# Side-chain substitutions in a nanobody designed against a GIY-YIG nuclease family protein

The target was a GIY-YIG nuclease family protein from Thiolapillus sp.

Target sequence: MSLLYHPSTIRVRKIILSNWSLLQARTEVAKIFSRPPLIAYKRDTNIRDMLVRSKLRQPATRTPGTTPCNQEKCKTCPFICTNVSIKGPKSKMNITKQFNCQTYNIVYVIHCTKCAKLYIGETGRTLDTRFKEHLADIKHHRDKPVANHFNQAGHSIHNIRVKGLWLLFTDNASDRKDMESHLIDKLGSRRPGGINENYCFTVLSS

Starting nanobody, numbered sequentially rather than by an antibody scheme: QVQLVESGGGLVQAEGSLRLSCLVSGDISSIYFLGWYRQAPGKQREFVARIFDTGLIKYADSVRGRFTISKDNSKKTLYLQMGSLQPEDTAVYYCRLEDEGYYWGQGTQVTVSS

Predicted structure:
Amino acid sequence: MSLLYHPSTIRVRKIILSNWSLLQARTEVAKIFSRPPLIAYKRDTNIRDMLVRSKLRQPATRTPGTTPCNQEKCKTCPFICTNVSIKGPKSKMNITKQFNCQTYNIVYVIHCTKCAKLYIGETGRTLDTRFKEHLADIKHHRDKPVANHFNQAGHSIHNIRVKGLWLLFTDNASDRKDMESHLIDKLGSRRPGGINENYCFTVLSS
Amino acid sequence: QVQLVESGGGLVQAEGSLRLSCLVSGDISSIYFLGWYRQAPGKQREFVARIFDTGLIKYADSVRGRFTISKDNSKKTLYLQMGSLQPEDTAVYYCRLEDEGYYWGQGTQVTVSS
Repeated sequence: MSLLYHPSTIRVRKIILSNWSLLQARTEVAKIFSRPPLIAYKRDTNIRDMLVRSKLRQPATRTPGTTPCNQEKCKTCPFICTNVSIKGPKSKMNITKQFNCQTYNIVYVIHCTKCAKLYIGETGRTLDTRFKEHLADIKHHRDKPVANHFNQAGHSIHNIRVKGLWLLFTDNASDRKDMESHLIDKLGSRRPGGINENYCFTVLSS
Repeated sequence: QVQLVESGGGLVQAEGSLRLSCLVSGDISSIYFLGWYRQAPGKQREFVARIFDTGLIKYADSVRGRFTISKDNSKKTLYLQMGSLQPEDTAVYYCRLEDEGYYWGQGTQVTVSS
């Protein structure tokens, strides 16, 4: 049966199996730091908050990048990319912060495995909640940058991957949106080299 | 690992000027922002200004044109030059670093008397 030998099926199974032990270790780590406790946000004005956060940020004991959350029926897990390297048209960066599908208050990146283009977005909700909106936009053919890209000829939802890019520890939309704009500019994810819209777009092409 | 130490606060007359400094000790990541935030008595902490690793600068609307943020990479110091100070600028001013970690200074009191 040629269907048993389909390369995409083997590749997906291999990715899931190779990440299984890392997912178990990241489950323990994700419970510790998927986000700071809400109580800590209210005390960020004193030295004790500083010392507590410094201890939680000990280097070399955490696995950077994005891991699947392994919650039952999470629709985002199959699309998670664990690679910590990201390259855009203008620069590259390594992802040093830690995420899973349930991490919130983040800047994230969607990349296309077909053409390597990037979309950078932000959310105050979980990665899972926001990413499912992108999938719904694709399914319903909505006029949105991500949906337009993955619904074009030669593309499909099999080409979409997602990972966290930056985790903000304060729940401040201004900080998050400024970081999103900074990373869009730094990586060069605006059209035509990426999927993000231009703010000052002047060209109507045929 | 990373520590932030503010200095330069004090008492100043309305329309006066003050310069805050924040010494950054330790190693910081290549992607970051440094910023100033303030908290007046009985109010929530609010954003004042930030500067990114690339030198991109953002200001709150309430301070635009009066305050200037800058950094000196060789001295590892962030500055806030505050001009045309008003009593409403009275607050504790905090230095913040956001990189791999997230850090606050202890704050420095600025009091603007009329």

All structures and effects on binding were predicted by computation, not measured.

## CDR1 and CDR2 beside target His182 and Lys186

The first candidate, Asp53→Glu in the binder's CDR2, was predicted to bind more tightly than the starting design. Glu53 kept the aspartate's hydrogen bond to target His182 and salt bridge to target Lys186, while the pose shifted and binder Glu98 gained a hydrogen bond to target Trp166. The longer side chain may have held the same partners from a more favorable position. This became the running best.

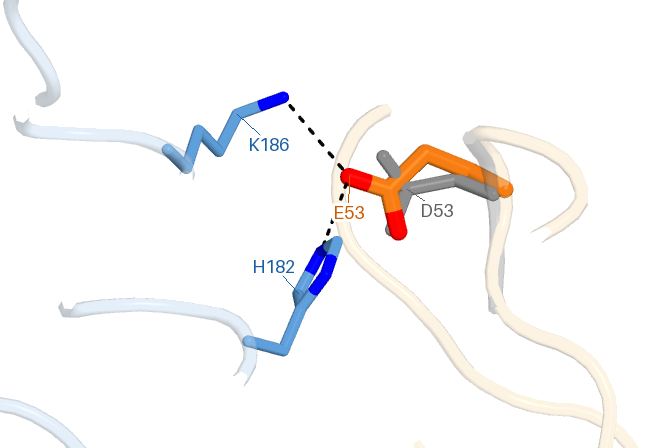
Asp53→Glu beside target His182 and Lys186, with the old side chain in gray, the new one in orange and target residues in blue. The close-ups each come from a single predicted structure, whose polar contacts are dashed; only those that persist from model to model count as bonds in the text.

In the Ile31→Leu variant, modelled binding was much weaker than in the running best. Ile31, in CDR1, had packed against target Met93, Trp166 and Lys186; leucine kept only Trp166 and touched Leu183 instead. The pose moved, and binder Phe33 lost its packing on target Asp175. Since the two side chains are isomers, shape probably mattered here, and isoleucine was retained.

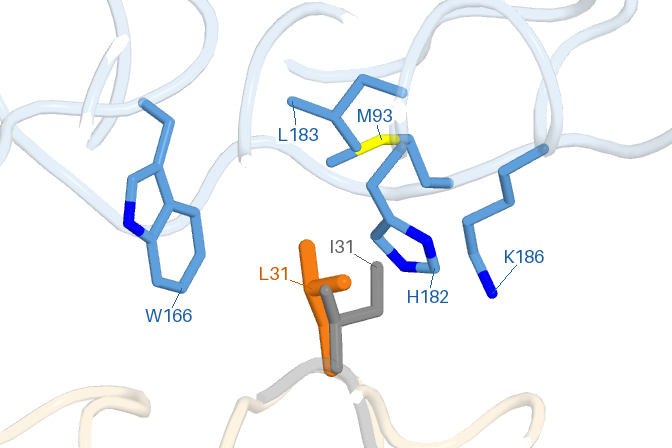
Ile31→Leu among target Met93, Trp166, Leu183 and Lys186.

Where Phe33→Leu, Arg50→Leu, Thr54→Glu and Asp99→Asn were made together, predicted affinity fell sharply. In a different pose, binder residues 33 and 50 had no stable target contacts, and Asn99 lacked the backbone hydrogen bond to target Lys97. Glu54 gained a salt bridge to target Lys186, but Arg50's bridges to target Asp175 and Asp178 were gone. That loss was a plausible cause, though not an isolated one, and the set was discarded.

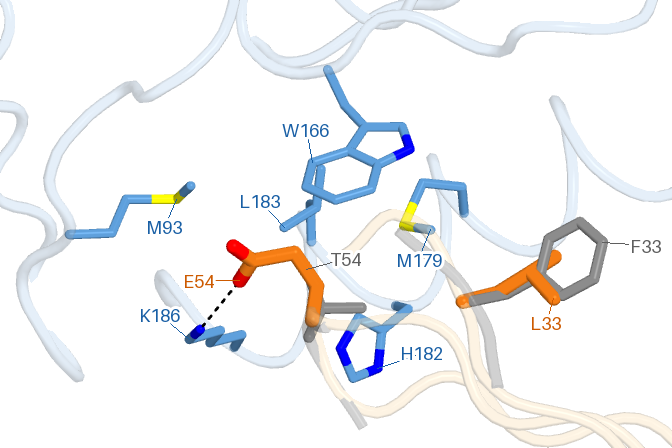
Thr54→Glu and Phe33→Leu near target Trp166, Met179, His182 and Lys186.

## CDR3 at the target loops, and other CDR positions

Predicted binding under Ser30→Asp, Leu56→Ser, Glu100→Asp and Tyr102→Asp was improved. Binder residue 30 made no persistent contact before or after, and Ser56 gave up leucine's packing on target His182. In CDR3, Asp100 hydrogen-bonded to target Thr96, where glutamate had packed, and Asp102 kept tyrosine's contact with target Phe169 but not Leu17. Binder Glu98 also settled against Phe169 as the pose shifted. No single substitution could be credited, and all four entered the running best.

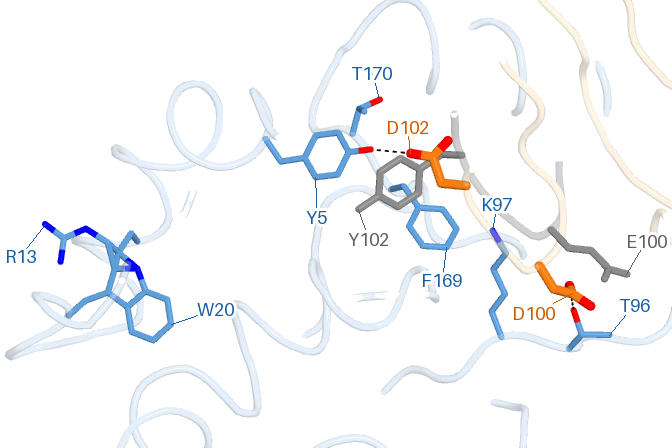
Tyr102→Asp and Glu100→Asp with target Thr96, Lys97, Phe169 and Thr170.

The next candidate was Asp102→Ser. Relative to the running best, its computed affinity was greatly lowered, and it could not be placed reliably on the target. Aspartate, like tyrosine before it, had packed on target Phe169. Serine may have been too small to support that contact, though this remained untested without a dependable pose. Asp102 stayed.

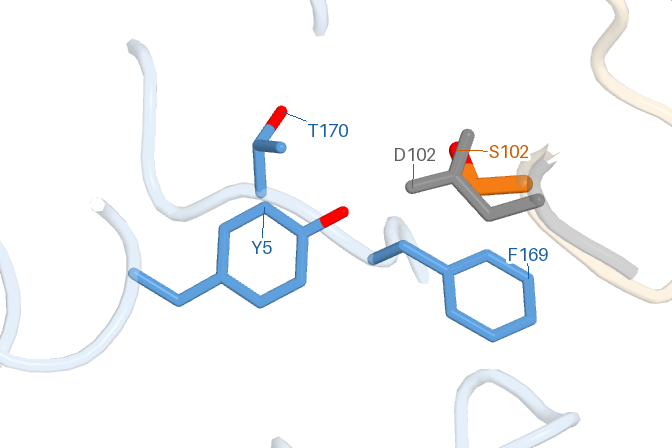
Asp102→Ser, laid onto the earlier pose, near target Tyr5, Phe169 and Thr170.

Combining Arg96→Val, Glu98→Lys, Gly101→Ala and Asp102→Pro in CDR3 gave a binder predicted to be far looser than the running best. No trustworthy pose emerged. Binder Arg96 had formed a salt bridge with target Asp175, and binder Glu98 one with target Lys97. Removing the first charge and reversing the second could each have been costly, as could a proline in the loop. None was kept.

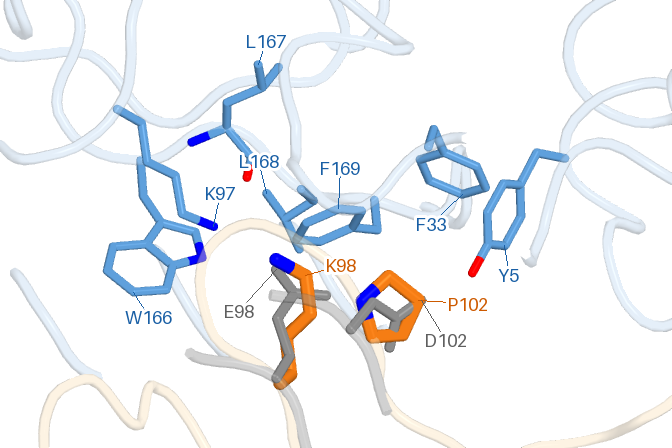
Glu98→Lys and Asp102→Pro, laid onto the earlier pose, near target Lys97, Trp166 and Phe169.

In the variant carrying Phe33→Leu, Phe52→Tyr, Thr54→Phe and Asp99→Val, the expected bond with the target was much weaker. Its placement was again uncertain. Binder Phe52 and Thr54 had both rested on target His182, so enlarging both may have crowded the helix, but the four effects could not be separated. The running best stood.

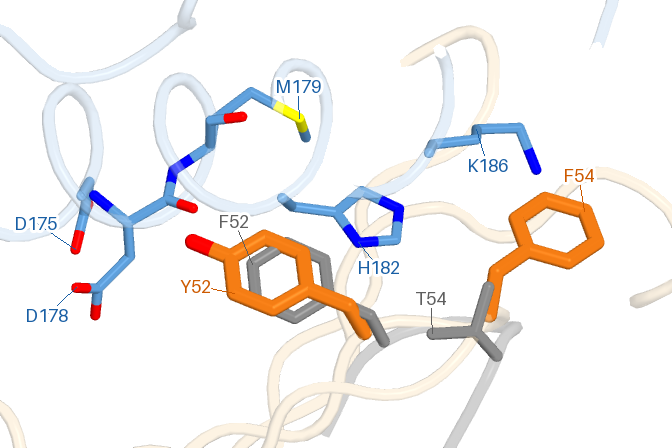
Phe52→Tyr and Thr54→Phe, laid onto the earlier pose, near target Asp178, Met179 and His182.

Where Gly101→Arg was made, modelled affinity was roughly preserved. Despite a shift in pose, arginine only grazed target Phe169, as glycine had. This CDR3 position appeared to have room for a large side chain but little use for it, and glycine was retained.

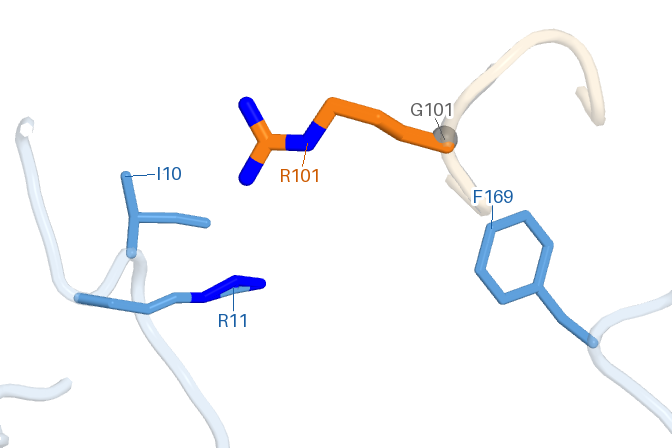
Gly101→Arg near target Ile10, Arg11 and Phe169.

Under Arg96→Tyr, predicted binding was severely impaired. Arginine had hydrogen-bonded to target Thr170 and paired with target Asp175, whereas tyrosine merely packed on Thr170. New packing by binder Tyr37 on target Asp175 and binder Glu98 on target Trp166 evidently did not compensate. This single substitution suggested a need for arginine's charge and polar contacts, and it was not adopted.

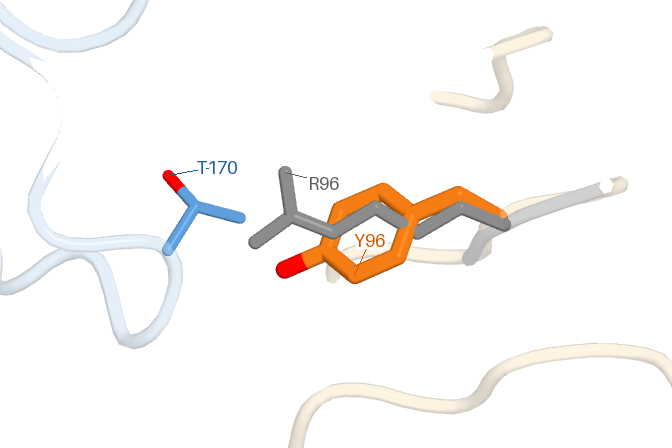
Arg96→Tyr beside target Thr170.

## The helix around target Met179 and the neighboring loops

Phe33→Val was examined next in CDR1, and it raised computed affinity relative to the running best. Phenylalanine had packed on target Met179, which valine scarcely reached, and the shifted pose lost a hydrogen bond from binder framework residue Tyr37 to target Asp175. The contacts did not explain the gain, although reduced bulk may have eased the fit. Val33 was carried forward.

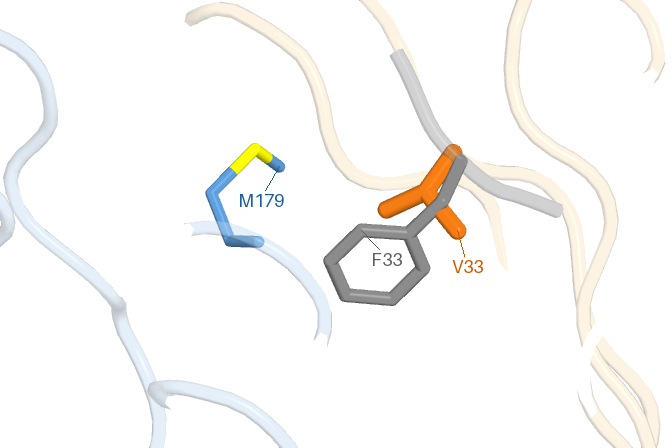
Phe33→Val beside target Met179.

The candidate with Lys58→Arg, Arg96→Val, Asp99→Glu and Asp100→Pro was predicted to bind far more loosely than the running best. In a different pose, Arg58 added a salt bridge to target Asp178, and Glu99 traded the backbone bond to target Lys97 for contacts with Thr96 and Trp166. Pro100 lost the hydrogen bond to target Thr96, and binder Val96 had no lasting contact. The outcome was consistent with a need for Arg96, and the set was dropped.

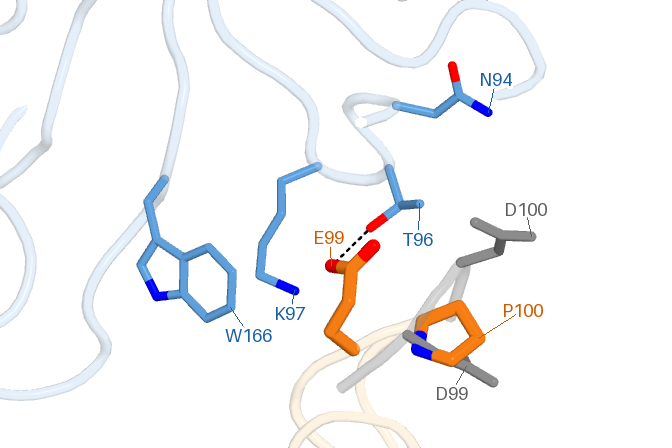
Asp99→Glu and Asp100→Pro near target Thr96, Lys97 and Trp166.

In the Asp99→Gly variant, modelled binding was about as strong as in the running best. The hydrogen bond to target Lys97 came from the backbone and survived, which probably made the side chain dispensable. Binder Glu98 lost its hydrogen bond to target Trp166 at no evident cost. Asp99 remained.

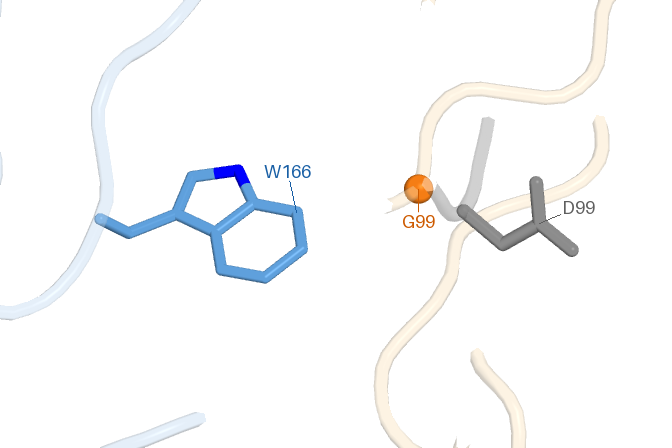
Asp99→Gly near target Trp166.

Where Phe52→Met was made in CDR2, predicted affinity dropped steeply. The ring had covered target Asp178, Met179 and His182, but methionine missed Met179. In the shifted pose, binder Arg50 also lost its salt bridge to target Asp175. The rigid ring probably both filled this surface and held its neighbors in register, and Phe52 was kept.

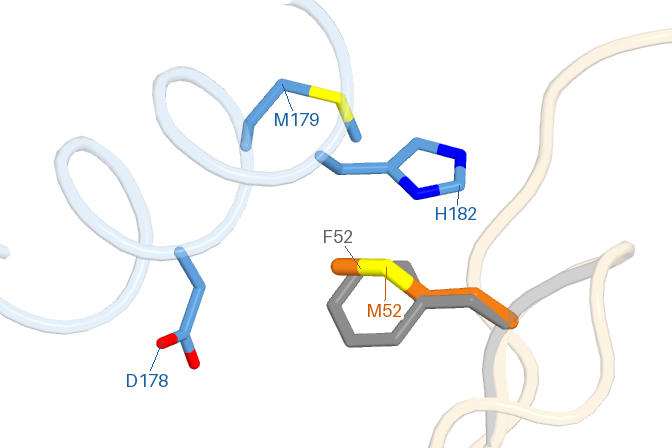
Phe52→Met against target Asp178, Met179 and His182.

Computed binding under Thr54→Ile, Lys58→Arg, Arg96→Ser and Asp100→Ser was strongly impaired. Ile54 still packed on target His182, and Arg58 again bridged to target Asp178. However, binder Ser96 lost the bonds to target Thr170 and Asp175, and Ser100 the bond to target Thr96. Given the tyrosine result, removal of Arg96 was the likeliest cause, though not separable here. The running best was unchanged.

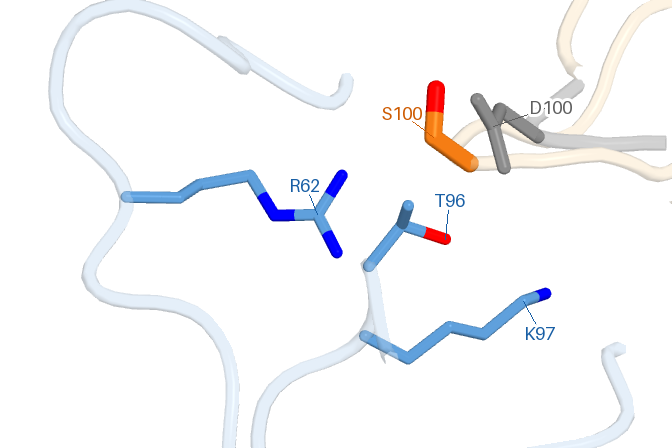
Asp100→Ser, one of the four substitutions, near target Thr96 and Lys97.

## CDR3 positions 100 and 101

With Gly101→Asn, predicted affinity was neither clearly raised nor lowered relative to the running best. Asparagine made only glancing contact with target Phe169, like glycine and arginine, again suggesting a peripheral position. Glycine stayed.

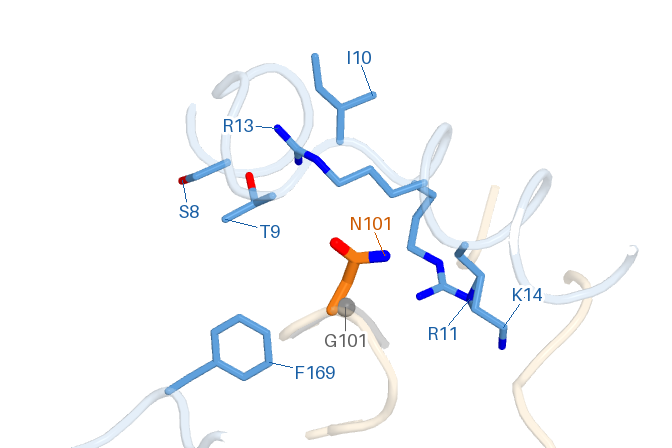
Gly101→Asn near target Ile10, Arg11, Arg13 and Phe169.

Asp100→Glu, which restored the starting residue, was predicted to be nearly indistinguishable from the running best. The hydrogen bond to target Thr96 persisted through a shift in pose. Side-chain length seemed to matter little, arguing against this position as the source of the earlier four-substitution gain. Aspartate was retained.

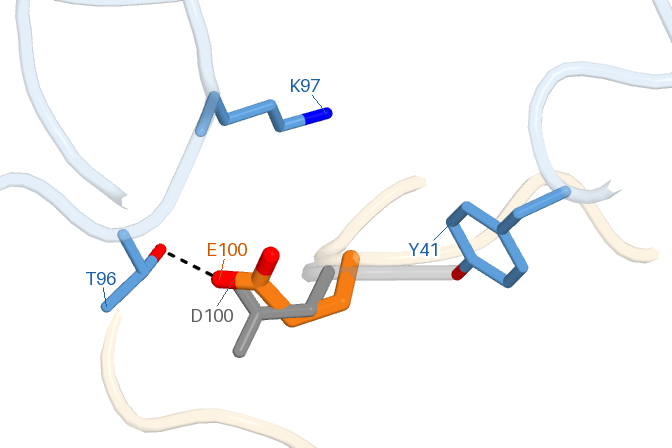
Asp100→Glu beside target Thr96 and Lys97.

In the Asp100→Asn variant, the modelled bond with the target was about as strong as in the running best. The neutral amide also hydrogen-bonded to target Thr96, implying that negative charge was not required. It was not carried forward.

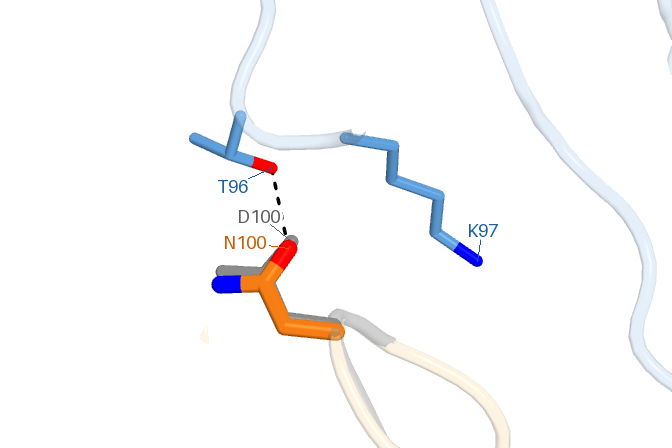
Asp100→Asn beside target Thr96 and Lys97.

## The complete interface

The best design overall carried Ser30→Asp, Phe33→Val, Asp53→Glu, Leu56→Ser, Glu100→Asp and Tyr102→Asp. Its interface was modelled with confidence, and it was predicted to bind far better than the starting nanobody.

Final sequence: QVQLVESGGGLVQAEGSLRLSCLVSGDISDIYVLGWYRQAPGKQREFVARIFETGSIKYADSVRGRFTISKDNSKKTLYLQMGSLQPEDTAVYYCRLEDDGDYWGQGTQVTVSS

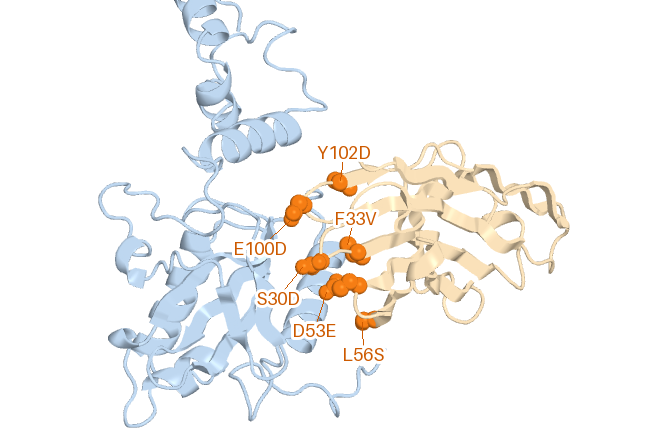
The final complex, with the target in pale blue, the binder in pale orange and side chains differing from the start as orange spheres.

The predictions favored a binder that met the target's acidic Asp175 and Asp178 with Arg50 and Arg96, and covered the adjacent helix with Phe52. They favored Glu53 against target His182 and Lys186, Ile31 against target Met93 and Trp166, and valine over phenylalanine at binder position 33. At target Phe169, binder Glu98 and Asp102 supplied packing, although Glu98 was never varied alone. Binder position 99 contributed through its backbone, position 100 accepted several hydrogen-bonding side chains, and position 101 was permissive.

The predictions disfavored leucine at binder position 31, methionine at 52, serine at 102 and every tested replacement of Arg96. New salt bridges from Glu54 or Arg58 did not rescue candidates that had lost Arg50 or Arg96.